Client: The target is the ParE-like toxin domain-containing protein of a bacterial type II toxin-antitoxin system: MRMFEIRSAKAVRKDLKKLSPEVLKNIKTVHFRNIRENPFQPDELGYAFKGMRSCHFSHKGTSYRIIYEIFEKDELIVIVMIGHREGFYEKLKRRLI

The starting nanobody, numbered sequentially, is: EVQLVESGGGTVQPGGSLRLSCEVSGTILIFYNLGWDRQAPGKQRELVATITGFGFAKYADSVKGRFAISRDKDKNTVYLEMNNLKPEDTAVYYCDVNRNPLFSDDNSRSWGQGTQVTVSS

Backbone model:
């Protein structure tokens, strides 16, 4: 079974601080595990962000996104951004460009 | 330690094309912002193009529309496609890297040894 290491951008620390403890626990125990086990299953982003993937989930009526990129040769997944769905891609563009 | 090896330079006629390559070792590209500089004899070194670790590019005005920078994360390589080359593009071209601020506060930089590009008839 292929196991990927997860690393995060520094800015993700602030993303995580904005989340409730319950959502944070859910991300760490469920969603990071799902990404590590099936990194290619979530949708790939469009043209400007081609190669990045978006894991999305809902928690108590709020929709969230986890954006990451896979470095398959290095068995590494890099988390780039985590947040609410609204305005997400404008924020992603500002972070990455 | 990050190491850089430039290749793909050569001599072409005006209007010609070349593709420069910069193989990067000792790291993964996402952790670095990369670029190409050039220096012609008797001139100051100038920035030509940059690409973030996420693939977003910027260009000097003198090369916009003629040059394209890209990356291949599988080969750990950054490219500079140079089209419609002019005699004023003649220079030694250097690949450079610096740390991506999303991952590090360290601002160290590294350069390769350079590859010669000559545009003459």
């Amino acid at each position: 079974m292929r196991m990927f290491e997860i690393r995060s951008a520094k800015a993700v620390r602030k993303d995580l601080k904005k989340l409730s403890p319950e959502v944070l626990k859910n991300i760490k125990t469920v969603h990071f595990r799902n990404i590590r086990e099936n990194p290619f299953q979530p949708d790939e982003l469009g043209y400007a962000f081609k190669g990045m993937r978006s894991c999305h989930f809902s928690h108590k009526g709020t929709s969230y996104r986890i954006i990451y990129e896979i470095f398959e040769k290095d068995e590494l997944i890099v988390i780039v951004m985590i947040g609410h769905r609204e305005g997400f891609y404008e924020k992603l563009k500002r972070r990455l460009i | 330690e990050v190491q850089l090896v430039e290749s793909g330079g050569g001599t072409v006629q005006p209007g010609g094309s070349l593709r420069l390559s910069c193989e990067v070792s000792g790291t993964i590209l996402i952790f670095y912002n990369l670029g190409w500089d050039r220096q012609a004899p008797g001139k100051q070194r100038e920035l030509v193009a940059t690409i973030t670790g996420f693939g977003f590019a910027k260009y000097a005005d003198s090369v916009k529309g003629r040059f394209a920078i890209s990356r291949d994360k599988d080969k750990n390589t950054v490219y500079l496609e140079m089209n419609n080359l002019k005699p004023e593009d003649t220079a030694v071209y250097y690949c450079d890297v610096n740390r991506n601020p999303l991952f590090s506060d360290d601002n160290s930089r590294s350069w390769g040894q350079g590859t010669q590009v000559t545009v003459s008839s």

Consultant: Every structure and binding outcome here is predicted from modelled complexes, not measured.

Client: The first step pairs F54Y in CDR2 with L102F in CDR3. Binder Phe54 touches target Met52, Val80 and Leu96; binder Leu102 touches target Arg95 and shares a backbone hydrogen bond with target Lys10. Is this a worse binder?

Consultant: Yes, it is predicted to bind far worse, with no reliable pose. The added hydroxyl or bulkier ring may crowd a close fit.

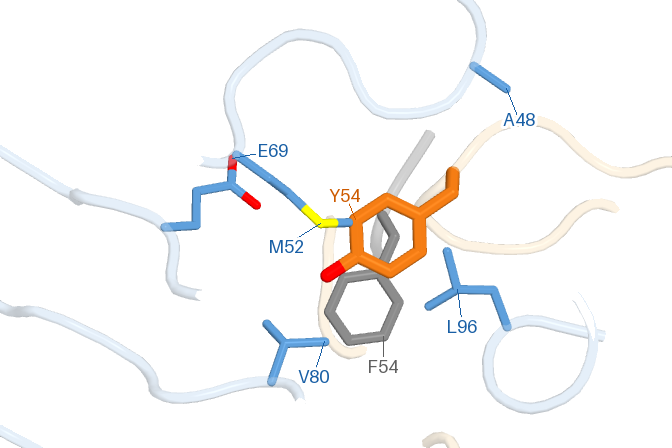
F54Y, with the old side chain gray, the new one orange, and target residues including Met52, Val80 and Leu96 blue. The close-ups each come from a single predicted structure, whose polar contacts are dashed; some don't hold up in repeat predictions, and the text doesn't count them.

Client: Binder Phe31, in CDR1, rests against target Arg7 and Leu76. Should F31Q with L102D go into affinity maturation?

Consultant: No, the pair seems to undermine predicted binding severely. No clear complex emerges, perhaps because polar groups replace two hydrophobic contacts.

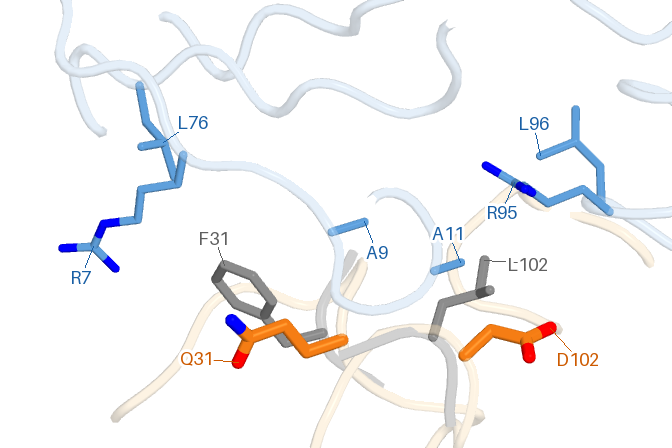
F31Q and L102D near target Arg7, Leu76 and Arg95.

Client: In CDR1, Ile28 touches target Phe71 and Asp74, while Ile30 touches target Phe71 and Val78. How does a variant with I28H and I30Y bind?

Consultant: More weakly than the parent, by prediction, and its placement is uncertain. Tyrosine may be too large for that hydrophobic patch, though histidine could contribute.

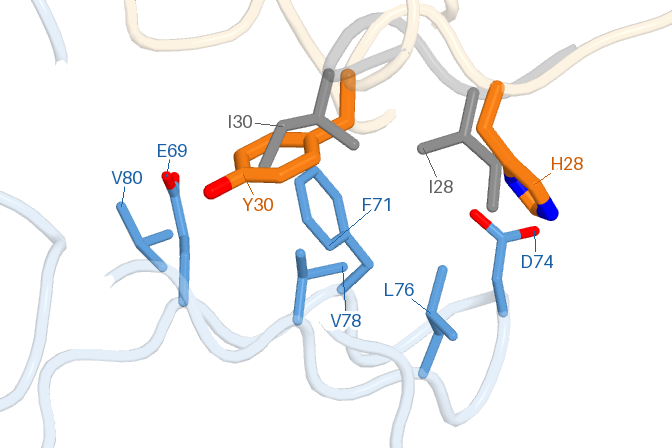
I28H and I30Y near target Phe71, Asp74 and Val78.

Client: CDR2's Phe56 lies against target Ala48, Phe49, Leu96 and Ile97. Can F56L with L102I be regarded as beneficial?

Consultant: No, it is predicted to be highly detrimental, leaving no dependable pose. Both positions stay hydrophobic, so shape probably matters too.

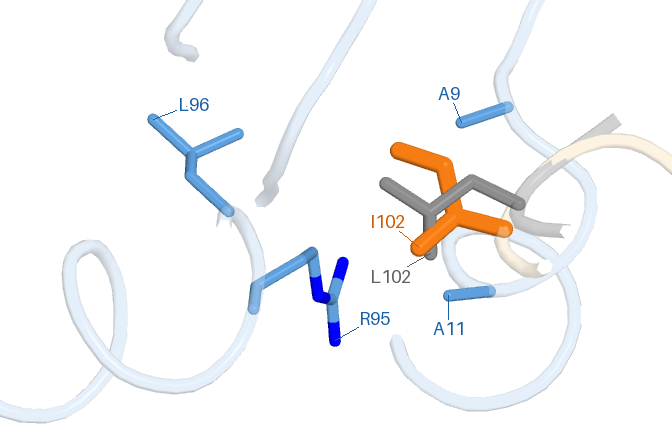
L102I near target Ala9 and Arg95.

Client: In CDR3, Phe103 contacts target Ser8, Ala9 and Val78, and Asp105 forms a salt bridge with target Lys10. Does F103Y with D105Y sacrifice binding strength?

Consultant: Yes, much predicted strength is lost, and the pose is unresolved. Removing the charge pair or burying a hydroxyl could be responsible.

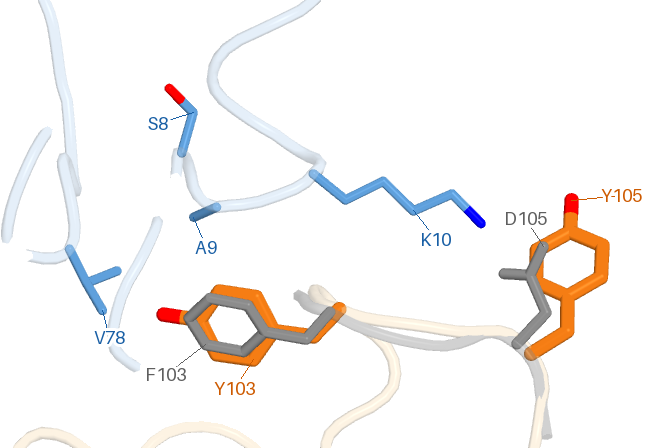
F103Y and D105Y near target Ser8, Ala9, Lys10 and Val78.

Client: Are F56M and F103H, replacing two of those contacting rings, harmful or helpful?

Consultant: Very harmful in the model, which cannot place the binder reliably. Flexible methionine and polar histidine may cover hydrophobic surface less well than phenylalanine.

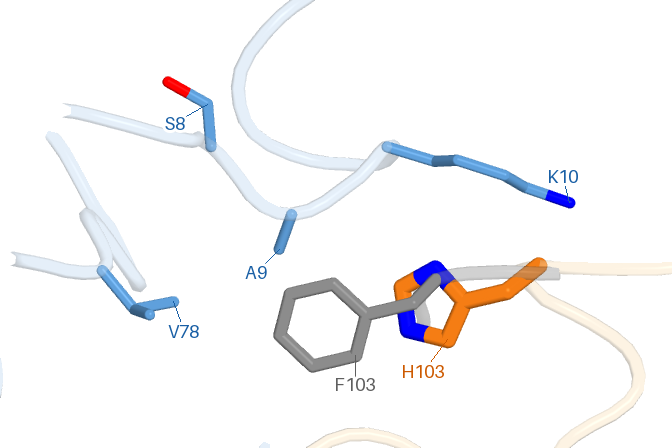
F103H, overlaid on the parent's pose, near target Ser8, Ala9 and Val78.

Client: I28D alters the contact with target Phe71 and Asp74, and D105E lengthens the partner of target Lys10. Is the binder worse?

Consultant: Yes, far worse by prediction, without a settled pose. Target Asp74 may repel the new aspartate, and glutamate may misalign the salt bridge.

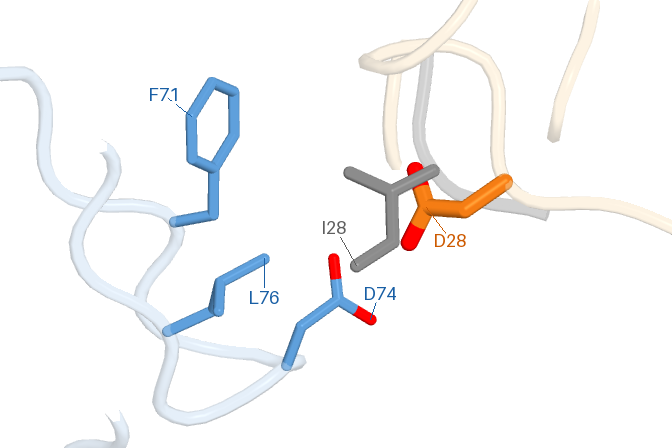
I28D near target Phe71 and Asp74.

Client: Should F54Y, by target Met52, go into maturation alongside D105N, by target Lys10?

Consultant: No, predicted binding falls sharply and no trustworthy pose remains. Asparagine cannot form the salt bridge, and the tyrosine hydroxyl is again suspect, but neither is isolated.

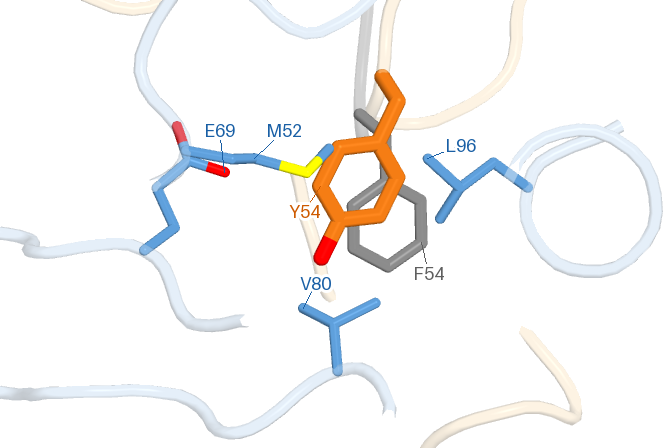
F54Y near target Met52, Glu69 and Val80.

Client: F31L and F56I replace the rings facing target Arg7 and Phe49, respectively. How does this variant bind?

Consultant: Much more weakly than the parent in the model, with its position unclear. Branched side chains probably cannot reproduce the broad, flat contact of a ring.

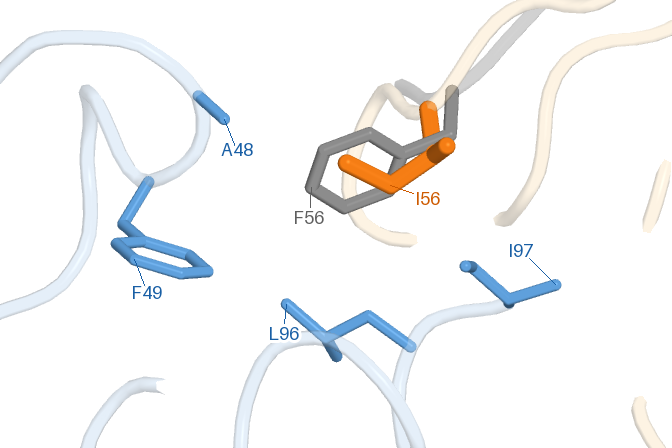
F56I near target Ala48, Phe49, Leu96 and Ile97.

Client: I30V trims the side chain against target Phe71 and Val78; N100D changes a CDR3 residue with no stable target contact. Is the pair beneficial?

Consultant: Yes, the predicted benefit is large, and this becomes the parent. Binder Val30 keeps both contacts, while binder Phe54 gains target Glu69, Phe71 and Val78. The smaller valine may let that ring settle closer. Binder Asp100 still makes no stable contact, but could influence its loop, so neither mutation earns sole credit.

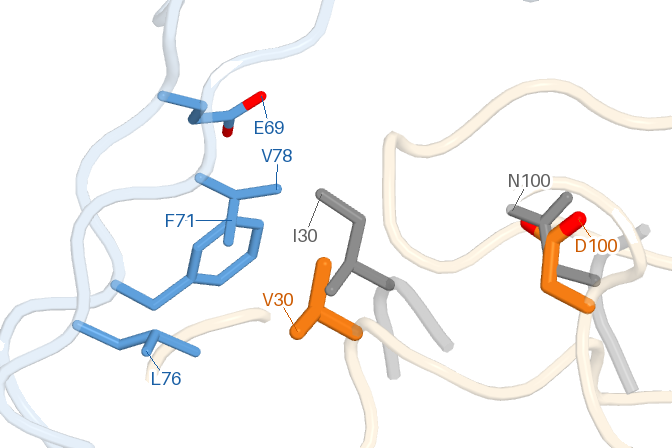
I30V and N100D, with target Glu69, Phe71 and Val78.

Client: CDR1's Leu29 has no lasting target contact, and CDR2's Lys58 only grazes target Ile97. Does L29I with K58N sacrifice strength?

Consultant: Yes, predicted strength drops, so the parent stays. Neither new residue holds the target, and the contacts offer little explanation.

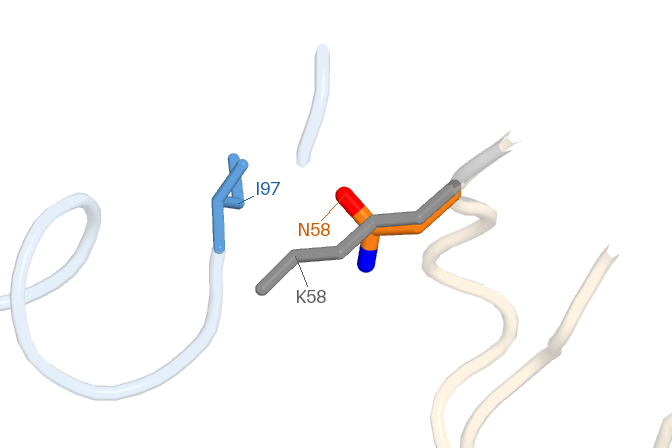
K58N near target Ile97.

Client: F31Y changes the ring on target Arg7 and Leu76; P101Y replaces a CDR3 proline whose backbone hydrogen-bonds to target Lys10. Harmful or helpful?

Consultant: Very harmful, by prediction, with no convincing pose. Losing proline may loosen the loop, or the hydroxyl at binder position 31 may fit poorly.

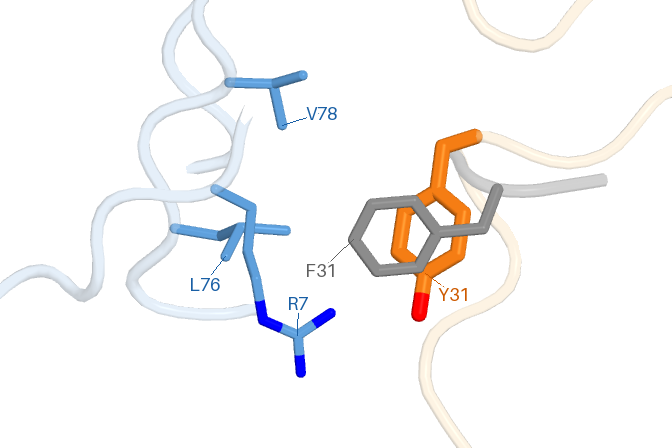
F31Y, overlaid on the parent's pose, near target Arg7 and Leu76.

Client: Is the binder worse after F56Y and F103H, at the rings touching target Phe49 and Ala9, respectively?

Consultant: Yes, computed binding is far worse and the arrangement uncertain. Both mutations add polarity where the target seems to prefer plain hydrophobic rings.

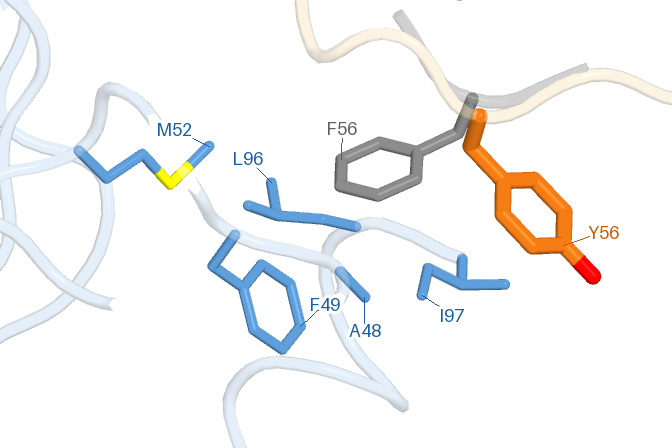
F56Y, overlaid on the parent's pose, near target Phe49, Leu96 and Ile97.

Client: Asn33 and Leu34 in CDR1 make no consistent target contact. Should N33I and L34I go into maturation?

Consultant: Yes, they seem to boost predicted binding, and both join the parent. Neither isoleucine engages the target, but framework Lys73 recovers the starting design's hydrogen bond to the backbone of target Ile70. The effect may be indirect, through support of the loop.

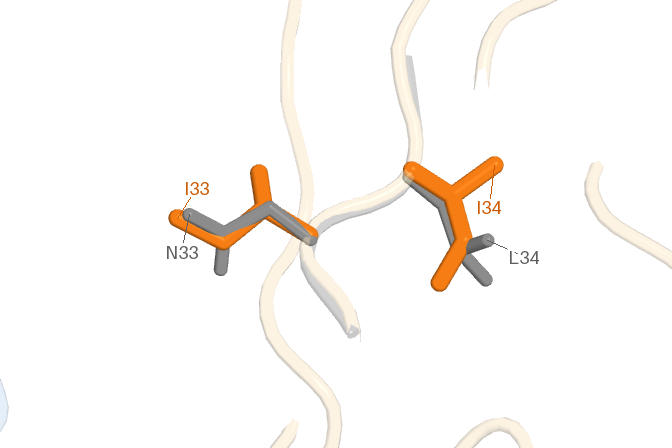
N33I and L34I, with no target residue close enough to draw.

Client: Binder Ile28 now touches target Asp74, and binder Phe54 touches target Met52, Glu69, Phe71, Val78 and Val80. How does I28L with F54P bind?

Consultant: Far more weakly than the parent, the prediction says, with no credible pose. Proline probably leaves the ring's broad site unfilled, though leucine may share the blame.

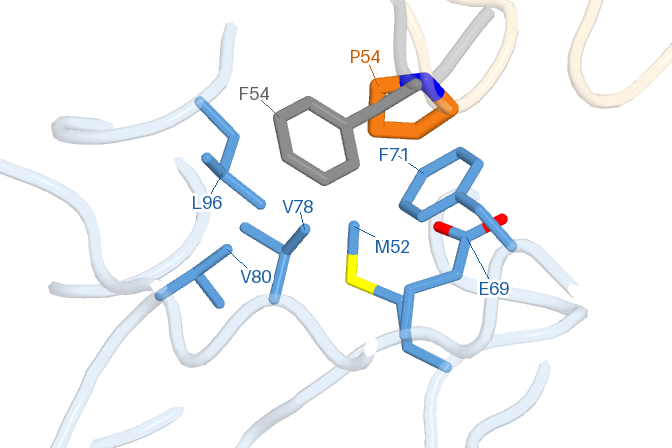
F54P, overlaid on the parent's pose, near target Met52, Phe71 and Val80.

Client: Is I28P, beside target Asp74, beneficial together with L29I at the noncontacting position next door?

Consultant: Yes, it is predicted to be beneficial, and both mutations carry forward. Binder Pro28 still touches target Asp74, and framework Arg71 gains a salt bridge with target Glu69. Proline may stiffen CDR1 favorably. Binder Ile29 makes no stable contact and also appears in a losing pair, so its role is unclear.

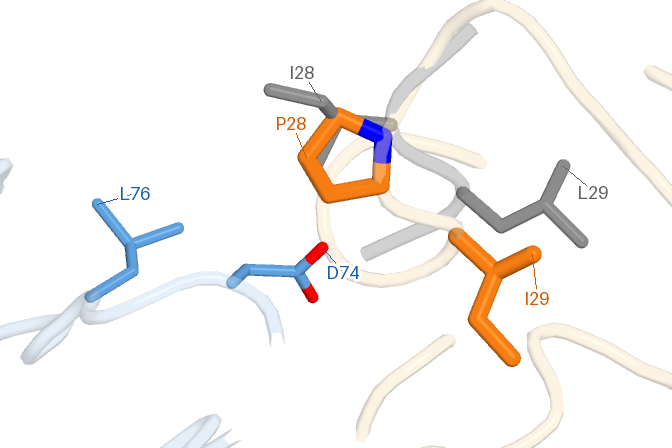
I28P and L29I, with target Asp74 and Leu76.

Client: F54Q replaces the ring by target Met52 and Phe71; L102F enlarges the leucine now against target Ala9 and Arg95. Does this step sacrifice strength?

Consultant: Yes, the predicted loss is large, and no firm pose results. Glutamine may be too polar for its site, and phenylalanine the wrong shape for the other.

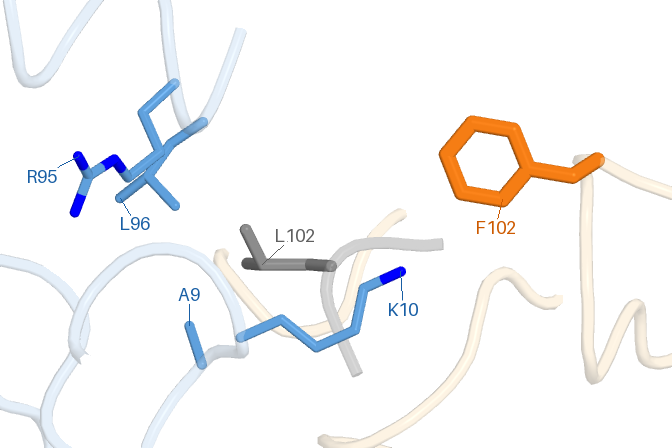
L102F, overlaid on the parent's pose, near target Ala9, Lys10 and Arg95.

Client: Which design is best overall?

Consultant: The one carrying I28P, L29I, I30V, N33I, L34I and N100D, whose interface is confidently modelled and whose predicted binding is far better than the start's: EVQLVESGGGTVQPGGSLRLSCEVSGTPIVFYIIGWDRQAPGKQRELVATITGFGFAKYADSVKGRFAISRDKDKNTVYLEMNNLKPEDTAVYYCDVNRDPLFSDDNSRSWGQGTQVTVSS

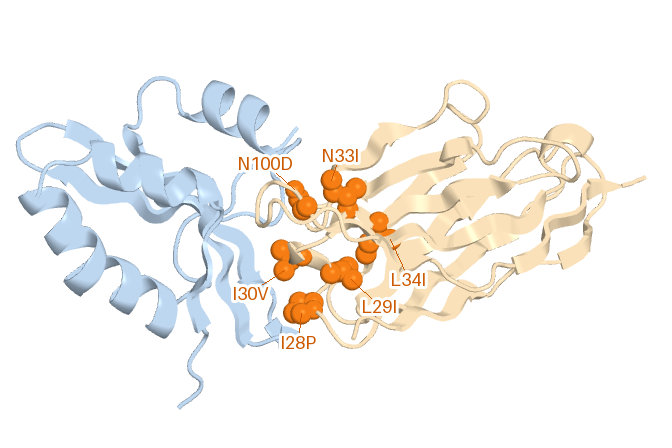
The final complex, with the target pale blue, the binder pale orange and the changed side chains as orange spheres.

Client: What does this target want from a binder?

Consultant: The predictions favor four binder phenylalanines: Phe31 on target Arg7 and Leu76; Phe54 on target Met52, Phe71, Val78 and Val80; Phe56 around target Phe49 and Leu96; and Phe103 on target Ser8, Ala9 and Val78. They favor keeping binder Pro101, Leu102 and Asp105, which hold target Lys10 through backbone hydrogen bonds and a salt bridge, and the positive framework residues Arg71 and Lys73 opposite target Glu69.

The gains come with compact nonpolar residues in CDR1, such as Pro28 and Val30, and changes away from direct contact. The predictions disfavor replacing any of the four rings, Leu102 or Asp105, even with similar residues. Since every step pairs two mutations, each position's preference remains an inference.